User: What is the target, and where is its site?

Reply: It is ribonuclease P protein component 4 from Nanoarchaeota, part of a tRNA-processing enzyme. The site is a set of largely hydrophobic strands with flanking loops, including the C-terminal tail.

User: The binder is a nanobody, and both chains are numbered sequentially.

Target: MKQKKSKYIYDNIAIDRIRYLYKLSIENIDNIDLSRRYIFILWKIKNKARIRLPDDIRNKFCKRCYTPWIIGKTLRIRIRKGRIIYSCLYCGKVKRFIIRKNLKNI

Starting design: QVQLVESGGGLVQPGRSLRLSCAASGYTFRFAAMAWYRQAPGKQRELVASINSDGDTNYADSVKGRFTISRDNGKNTVYLQMNSLKPEDTAVYYCNVGNNFYWGQGTQVTVSS

The two are predicted to dock like this:
Amino acid sequence: MKQKKSKYIYDNIAIDRIRYLYKLSIENIDNIDLSRRYIFILWKIKNKARIRLPDDIRNKFCKRCYTPWIIGKTLRIRIRKGRIIYSCLYCGKVKRFIIRKNLKNI
Amino acid sequence: QVQLVESGGGLVQPGRSLRLSCAASGYTFRFAAMAWYRQAPGKQRELVASINSDGDTNYADSVKGRFTISRDNGKNTVYLQMNSLKPEDTAVYYCNVGNNFYWGQGTQVTVSS
């Protein structure tokens, strides 16, 4: 009981730090090296705490170069042949998603 | 901050038309594909139509020939023209960017006598 309550508190602190670092990364997009460093730090916090990133952050940055994704600055999104294609405009990495006709978790 | 705001929903009789709008702000609109989804009570959210930045479109089989998706990059708005509405079109309609990247709040469409 005490250990479970302590884990809950520490995870929430980590999530709050992750959200703050993500906000800083977006605010500093014009200094891309600093912005990417904030993403790298939040990635390290997530791994150290062994937690899942919040859903609203998880797919909002490049996993190759740690660039936060802002549509039009660092990200383009296209649909081709039944797939959604994220293109990182900083490093060129392409991430593909199958377009699902029905969404289960919504 | 990104916002997607749907409007144009309502209660209509079968066979009538509605036009939905989704006003987008907080990102460069022309750099992302857009879509409309809908969700009826007790059902999964389903794709209705999608449109690329270049205007290329796709439709669910259940709405082909009746619904038209379009976009106006000058107004940062995506539209769904819904003609020949049927009771089975009753749902909350959601605007979407990039496969769950951003969602609107939804607008209710009810088709009934």

How should I read the results?

Reply: All structures and binding changes here are computed predictions, not experimental observations. Replacements are always in the binder, and the residues they contact are the target's.

User: What does Thr28→Val + Asn52→Met do?

Reply: Thr28 in CDR1 makes a backbone hydrogen bond with Ile71 and touches Gly72. Asn52 in CDR2 rests on Ile79 and hydrogen-bonds to its backbone. The pair underperforms badly in silico, with no reliable pose. Losing asparagine's bond may matter, but neither replacement is isolated.

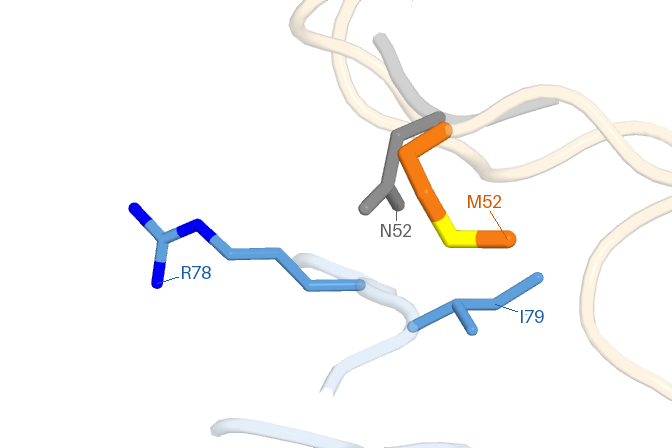
Asn52→Met near target Arg78 and Ile79, with the old side chain gray, the new one orange and target residues blue. Dashes in these pictures mark polar contacts in a single prediction; the text goes by what most predictions agree on, which may be fewer bonds.

User: And Tyr27→Lys + Gly98→Asp?

Reply: Tyr27 in CDR1 lies against Ile71, and the backbone of Gly98 in CDR3 bonds to Tyr86. The variant is expected to be a far weaker binder, and its placement is uncertain. Both replacements bring charge to hydrophobic surface, which is probably costly.

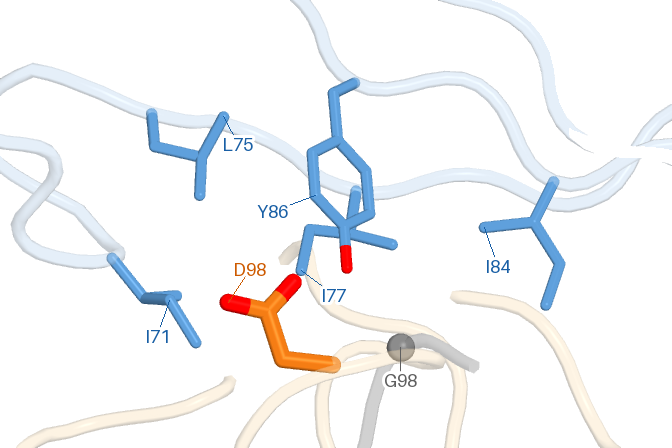
Gly98→Asp near target Ile77, Ile84 and Tyr86.

User: What about Phe101→Val?

Reply: Phe101 in CDR3 sits among Lys60, Trp69, Ile71, Leu75, Ile77 and Tyr86, with a backbone hydrogen bond to Lys60. Valine comes out far behind in the prediction, without a dependable pose. It is probably too small to fill that pocket.

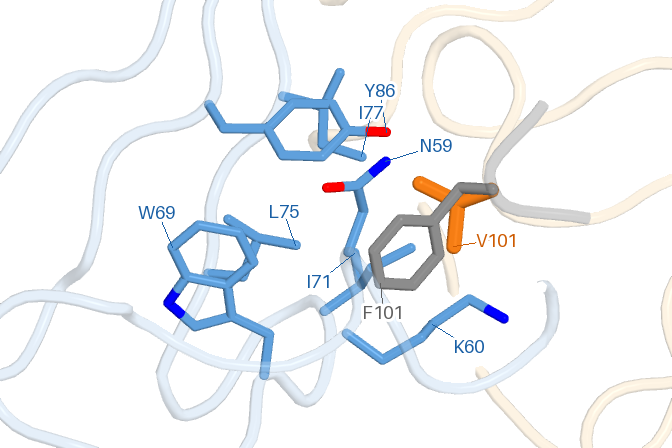
Phe101→Val amid target Lys60, Trp69, Leu75 and Tyr86.

User: How does Phe31→Ile fare?

Reply: Phe31 in CDR1 covers Gly72, Arg76 and Leu89, and its backbone pairs with Ile77. Isoleucine is expected to reduce affinity sharply. No clear pose emerges, suggesting that a branched hydrophobe cannot stand in for the flat ring.

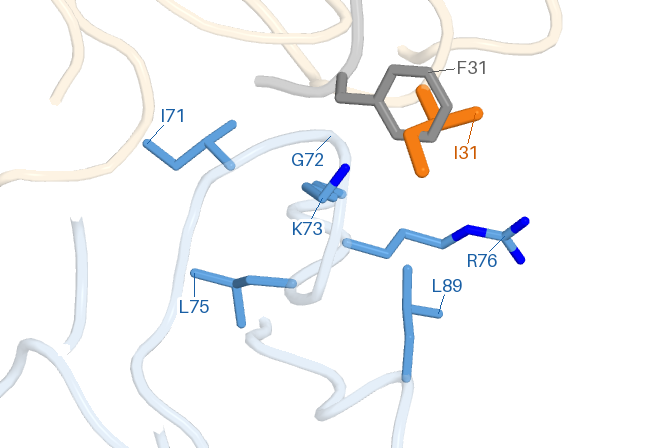
Phe31→Ile near target Gly72, Arg76 and Leu89.

User: And Phe31→Ser?

Reply: This removes the same ring from Gly72, Arg76 and Leu89. It strongly underperforms in silico, again with no trustworthy pose. Small, polar serine would presumably leave that patch uncovered.

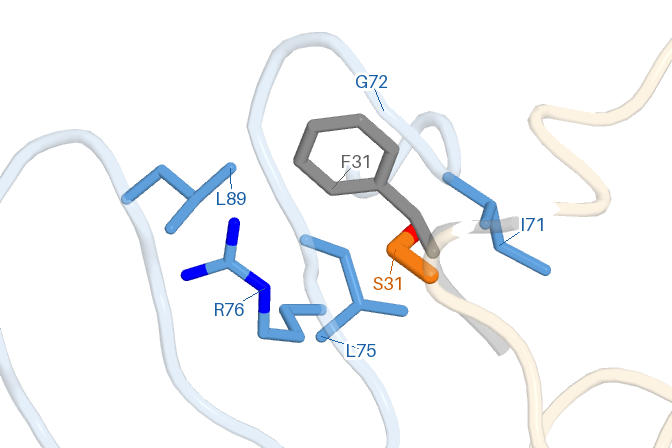
Phe31→Ser near target Gly72, Arg76 and Leu89.

User: What happens with Tyr27→Gln + Ala33→Val?

Reply: Tyr27 touches Ile71, while Ala33 in CDR1 pairs its backbone with Ile77 and fits against Arg78 and Ile79. A much weaker binder is expected, and the pose is unresolved. Valine might crowd the paired backbones, or the lost ring might be responsible.

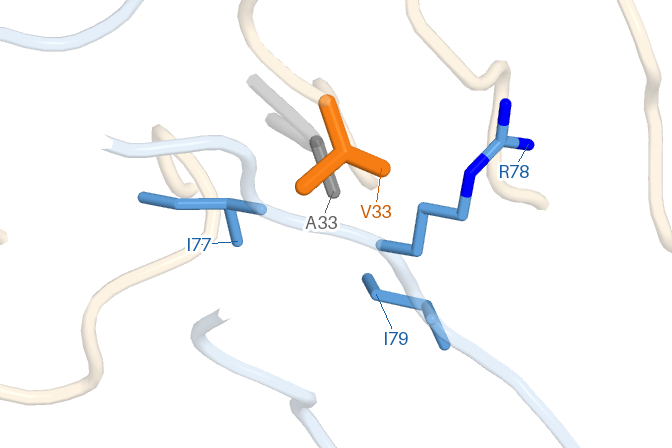
Ala33→Val beside target Ile77, Arg78 and Ile79.

User: What does Ser50→Phe do?

Reply: Ser50 in CDR2 only grazes Ile79. Phenylalanine outperforms it in silico, and this variant becomes the current lead. The ring reaches both Ile79 and Ile99, probably burying hydrophobic surface that serine leaves open.

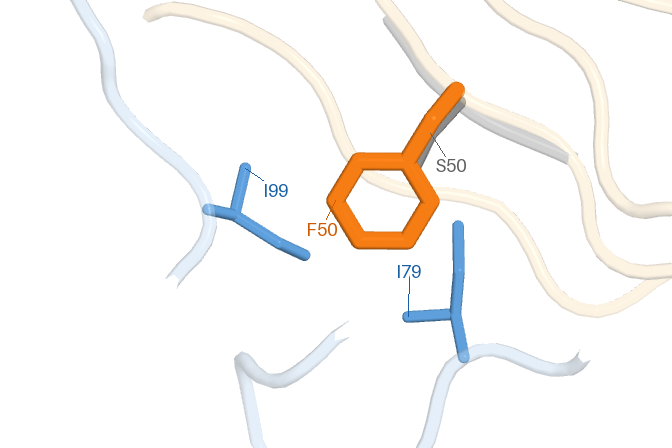
Ser50→Phe beside target Ile79 and Ile99.

User: How about Phe31→Tyr?

Reply: Phe31 lies over Gly72, Arg76 and Leu89. Tyrosine comes out about level in the prediction, so the current lead stays. The contacts and backbone bond to Ile77 persist, suggesting that the ring matters and the hydroxyl adds little.

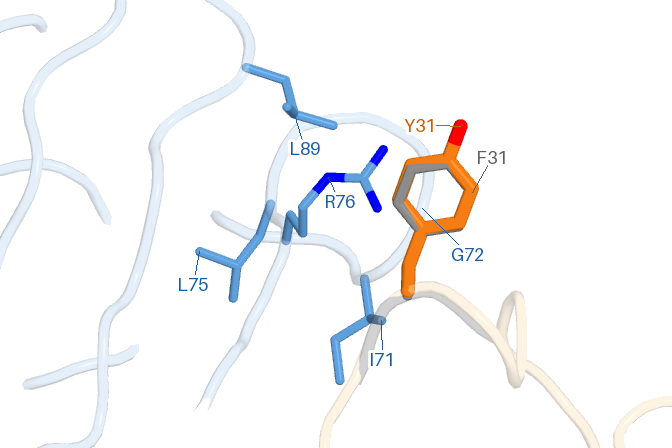
Phe31→Tyr near target Gly72, Arg76 and Leu89.

User: And Gly98→Ile + Asn99→Leu?

Reply: Gly98 bonds to Tyr86 through its backbone, and its CDR3 neighbor Asn99 touches Ile84. Together the replacements are expected to reduce affinity greatly, and no credible pose remains. Bulk in place of glycine may distort the loop, though the pair cannot establish that.

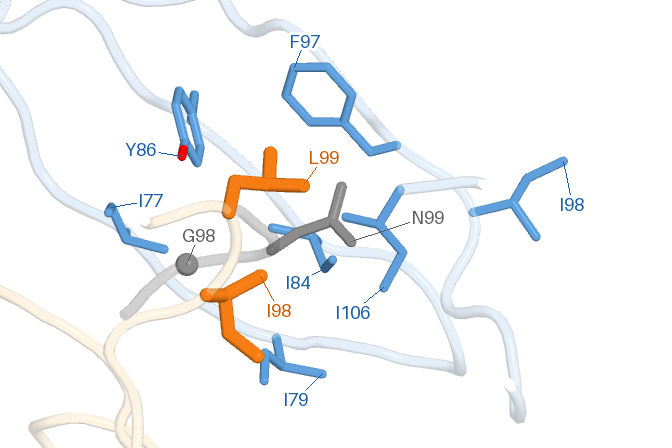
Gly98→Ile + Asn99→Leu near target Ile79, Ile84 and Tyr86.

User: What comes of Phe101→Ile?

Reply: Phe101 occupies the pocket around Trp69, Leu75 and Tyr86. Isoleucine falls far behind in the prediction and makes no consistent target contact. Binder Val97 picks up Ile71, but binder Leu47 and Asn99 lose their packing on Lys101 and Ile84. Hydrophobicity alone seems insufficient for this pocket.

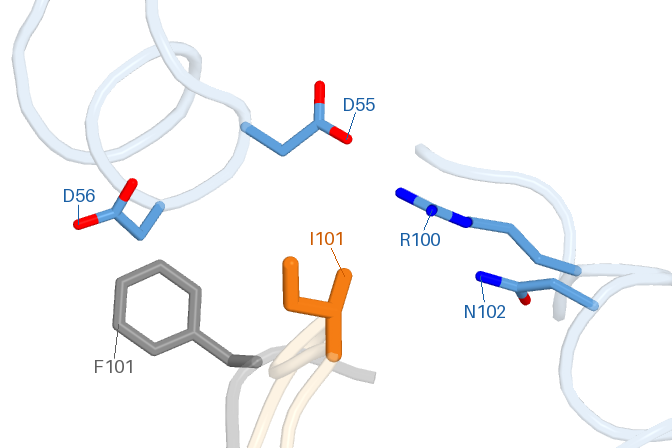
Phe101→Ile with target Asp55, Asp56, Arg100 and Asn102.

User: What about Phe31→Tyr + Asn99→Leu?

Reply: Phe31 covers Gly72, Arg76 and Leu89, and Asn99 meets Ile84. This variant is expected to be a stronger binder and becomes the current lead. Tyr31 keeps the old contacts, while Leu99 touches Ile79, Ile84 and Ile99. Binder Val97 gains Ile71, and binder Tyr102 shifts from Ile71 to Lys60. Since Tyr31 alone changes little, leucine's hydrophobic packing is the likelier cause.

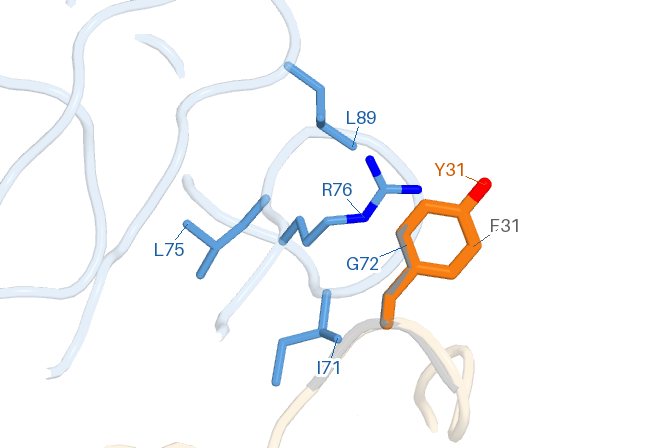
Phe31→Tyr near target Gly72, Arg76 and Leu89.

User: How does Tyr31→Lys + Phe50→Val do?

Reply: Tyr31 lies on Gly72, Arg76 and Leu89, and Phe50 on Ile79 and Ile99. The pair underperforms heavily in silico, with no settled pose. Two rings disappear, and lysine may be repelled by target Arg76, but their shares are unknown.

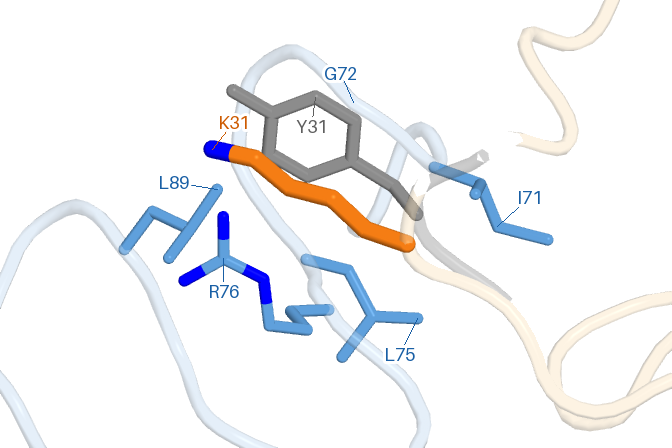
Tyr31→Lys near target Gly72, Arg76 and Leu89.

User: And Gly98→Val + Asn100→Ile?

Reply: Gly98 hydrogen-bonds to Tyr86, which Asn100 in CDR3 only brushes. Affinity is expected to drop steeply, and the binder cannot be placed reliably. Two beta-branched residues may restrict the loop's shape.

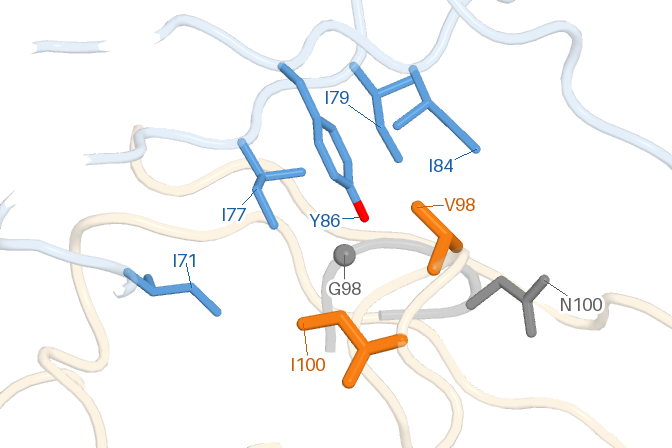
Gly98→Val + Asn100→Ile near target Ile77, Ile84 and Tyr86.

User: What does Gly98→Ala do?

Reply: Gly98 contributes its backbone bond to Tyr86. Alanine comes out far behind in the prediction. The bond survives, but binder Leu99 loses Ile79, and binder Tyr102 takes over Ile71 from binder Val97. With leucine next door, even a methyl group may disturb the loop's fit.

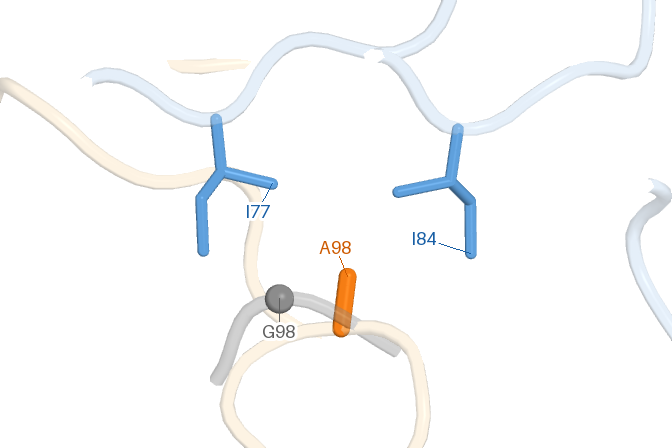
Gly98→Ala near target Ile77 and Ile84.

User: And Phe101→Trp?

Reply: Phe101 fills the pocket lined by Trp69, Leu75 and Tyr86 and bonds to Lys60. Tryptophan is expected to make a much weaker binder. It touches the same residues but lacks that bond, while binder Val97 and Tyr102 lose Ile71 and Lys60, respectively. The larger ring probably nudges the loop out of place.

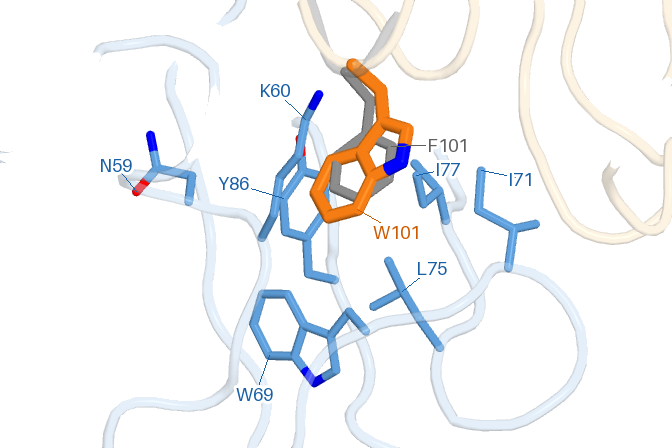
Phe101→Trp amid target Lys60, Trp69, Leu75 and Tyr86.

User: What about Phe50→Ser + Asn52→Thr?

Reply: Phe50 contacts Ile79 and Ile99, and Asn52 bonds to the backbone of Ile79. The variant underperforms by a wide margin in silico, lacking a convincing pose. Serine gives up the ring's packing, and shorter threonine may miss the bond.

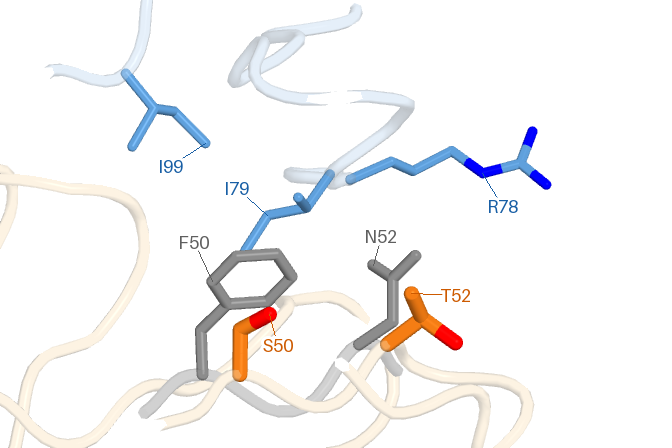
Phe50→Ser + Asn52→Thr near target Arg78, Ile79 and Ile99.

User: How does Tyr27→Arg fare?

Reply: Tyr27 leans on Ile71. Arginine is expected to reduce affinity severely, and the pose becomes uncertain. The ring may be needed to cover Ile71 or to support CDR1, consistent with the paired lysine and glutamine trials.

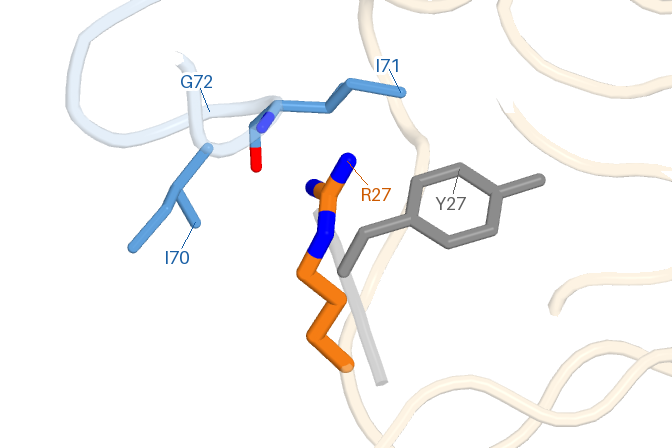
Tyr27→Arg near target Ile70, Ile71 and Gly72.

User: And Gly98→Ala + Leu99→Gly?

Reply: Gly98 bonds to Tyr86, and Leu99 touches Ile79, Ile84 and Ile99. The pair comes out ahead in the prediction and becomes the current lead. Ala98 now rests on Ile79 and Ile84, while Gly99 takes over the backbone bond to Tyr86. Elsewhere in the binder, Ala33 gains Arg78, framework Tyr37 bonds to the backbone of Arg100, and Tyr102 leaves Lys60 to replace Val97 on Ile71. Since Ala98 alone is unfavorable, the adjacent glycine probably lets the loop rearrange to accommodate it.

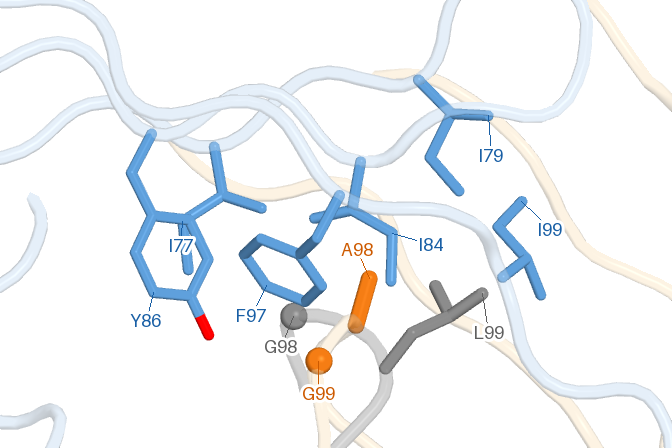
Gly98→Ala + Leu99→Gly near target Ile79, Ile84 and Tyr86.

User: Which design is best overall?

Reply: The current lead, carrying Phe31→Tyr + Ser50→Phe + Gly98→Ala + Asn99→Gly relative to the start. It is expected to be a far stronger binder than the starting design, and its predicted interface is confident.

Final design: QVQLVESGGGLVQPGRSLRLSCAASGYTFRYAAMAWYRQAPGKQRELVAFINSDGDTNYADSVKGRFTISRDNGKNTVYLQMNSLKPEDTAVYYCNVAGNFYWGQGTQVTVSS

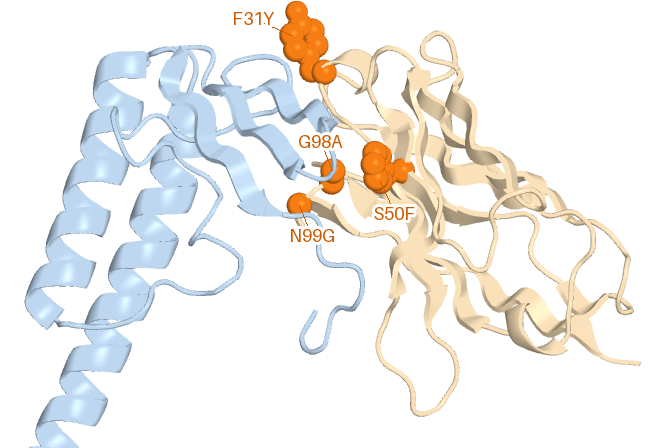
The whole final complex, with the target pale blue, the binder pale orange and side chains that differ from the start as orange spheres.

User: What does this target want from a binder?

Reply: The predictions favor well-fitted rings on hydrophobic patches: phenylalanine at binder position 101 in the target's Trp69 pocket, phenylalanine or tyrosine at 31 over target Arg76 and Leu89, phenylalanine at 50 on target Ile79 and Ile99, and tyrosine at 27 on target Ile71. In CDR3 they favor a glycine at 98 or 99 bonding to target Tyr86, beside a hydrophobic residue on target Ile79 and Ile84, with Ala98 and Gly99 the best arrangement tried.

The favored design also keeps binder Thr28, Ala33 and Asn52 hydrogen-bonded to the target backbone, though these are replaced only in pairs. Framework Tyr37, Arg45 and Leu47 hold the target's tail and are never varied.

The predictions argue against smaller or larger residues at 101, non-aromatic ones at 27 and 31, shrinking Phe50, and leaving both 98 and 99 without a glycine.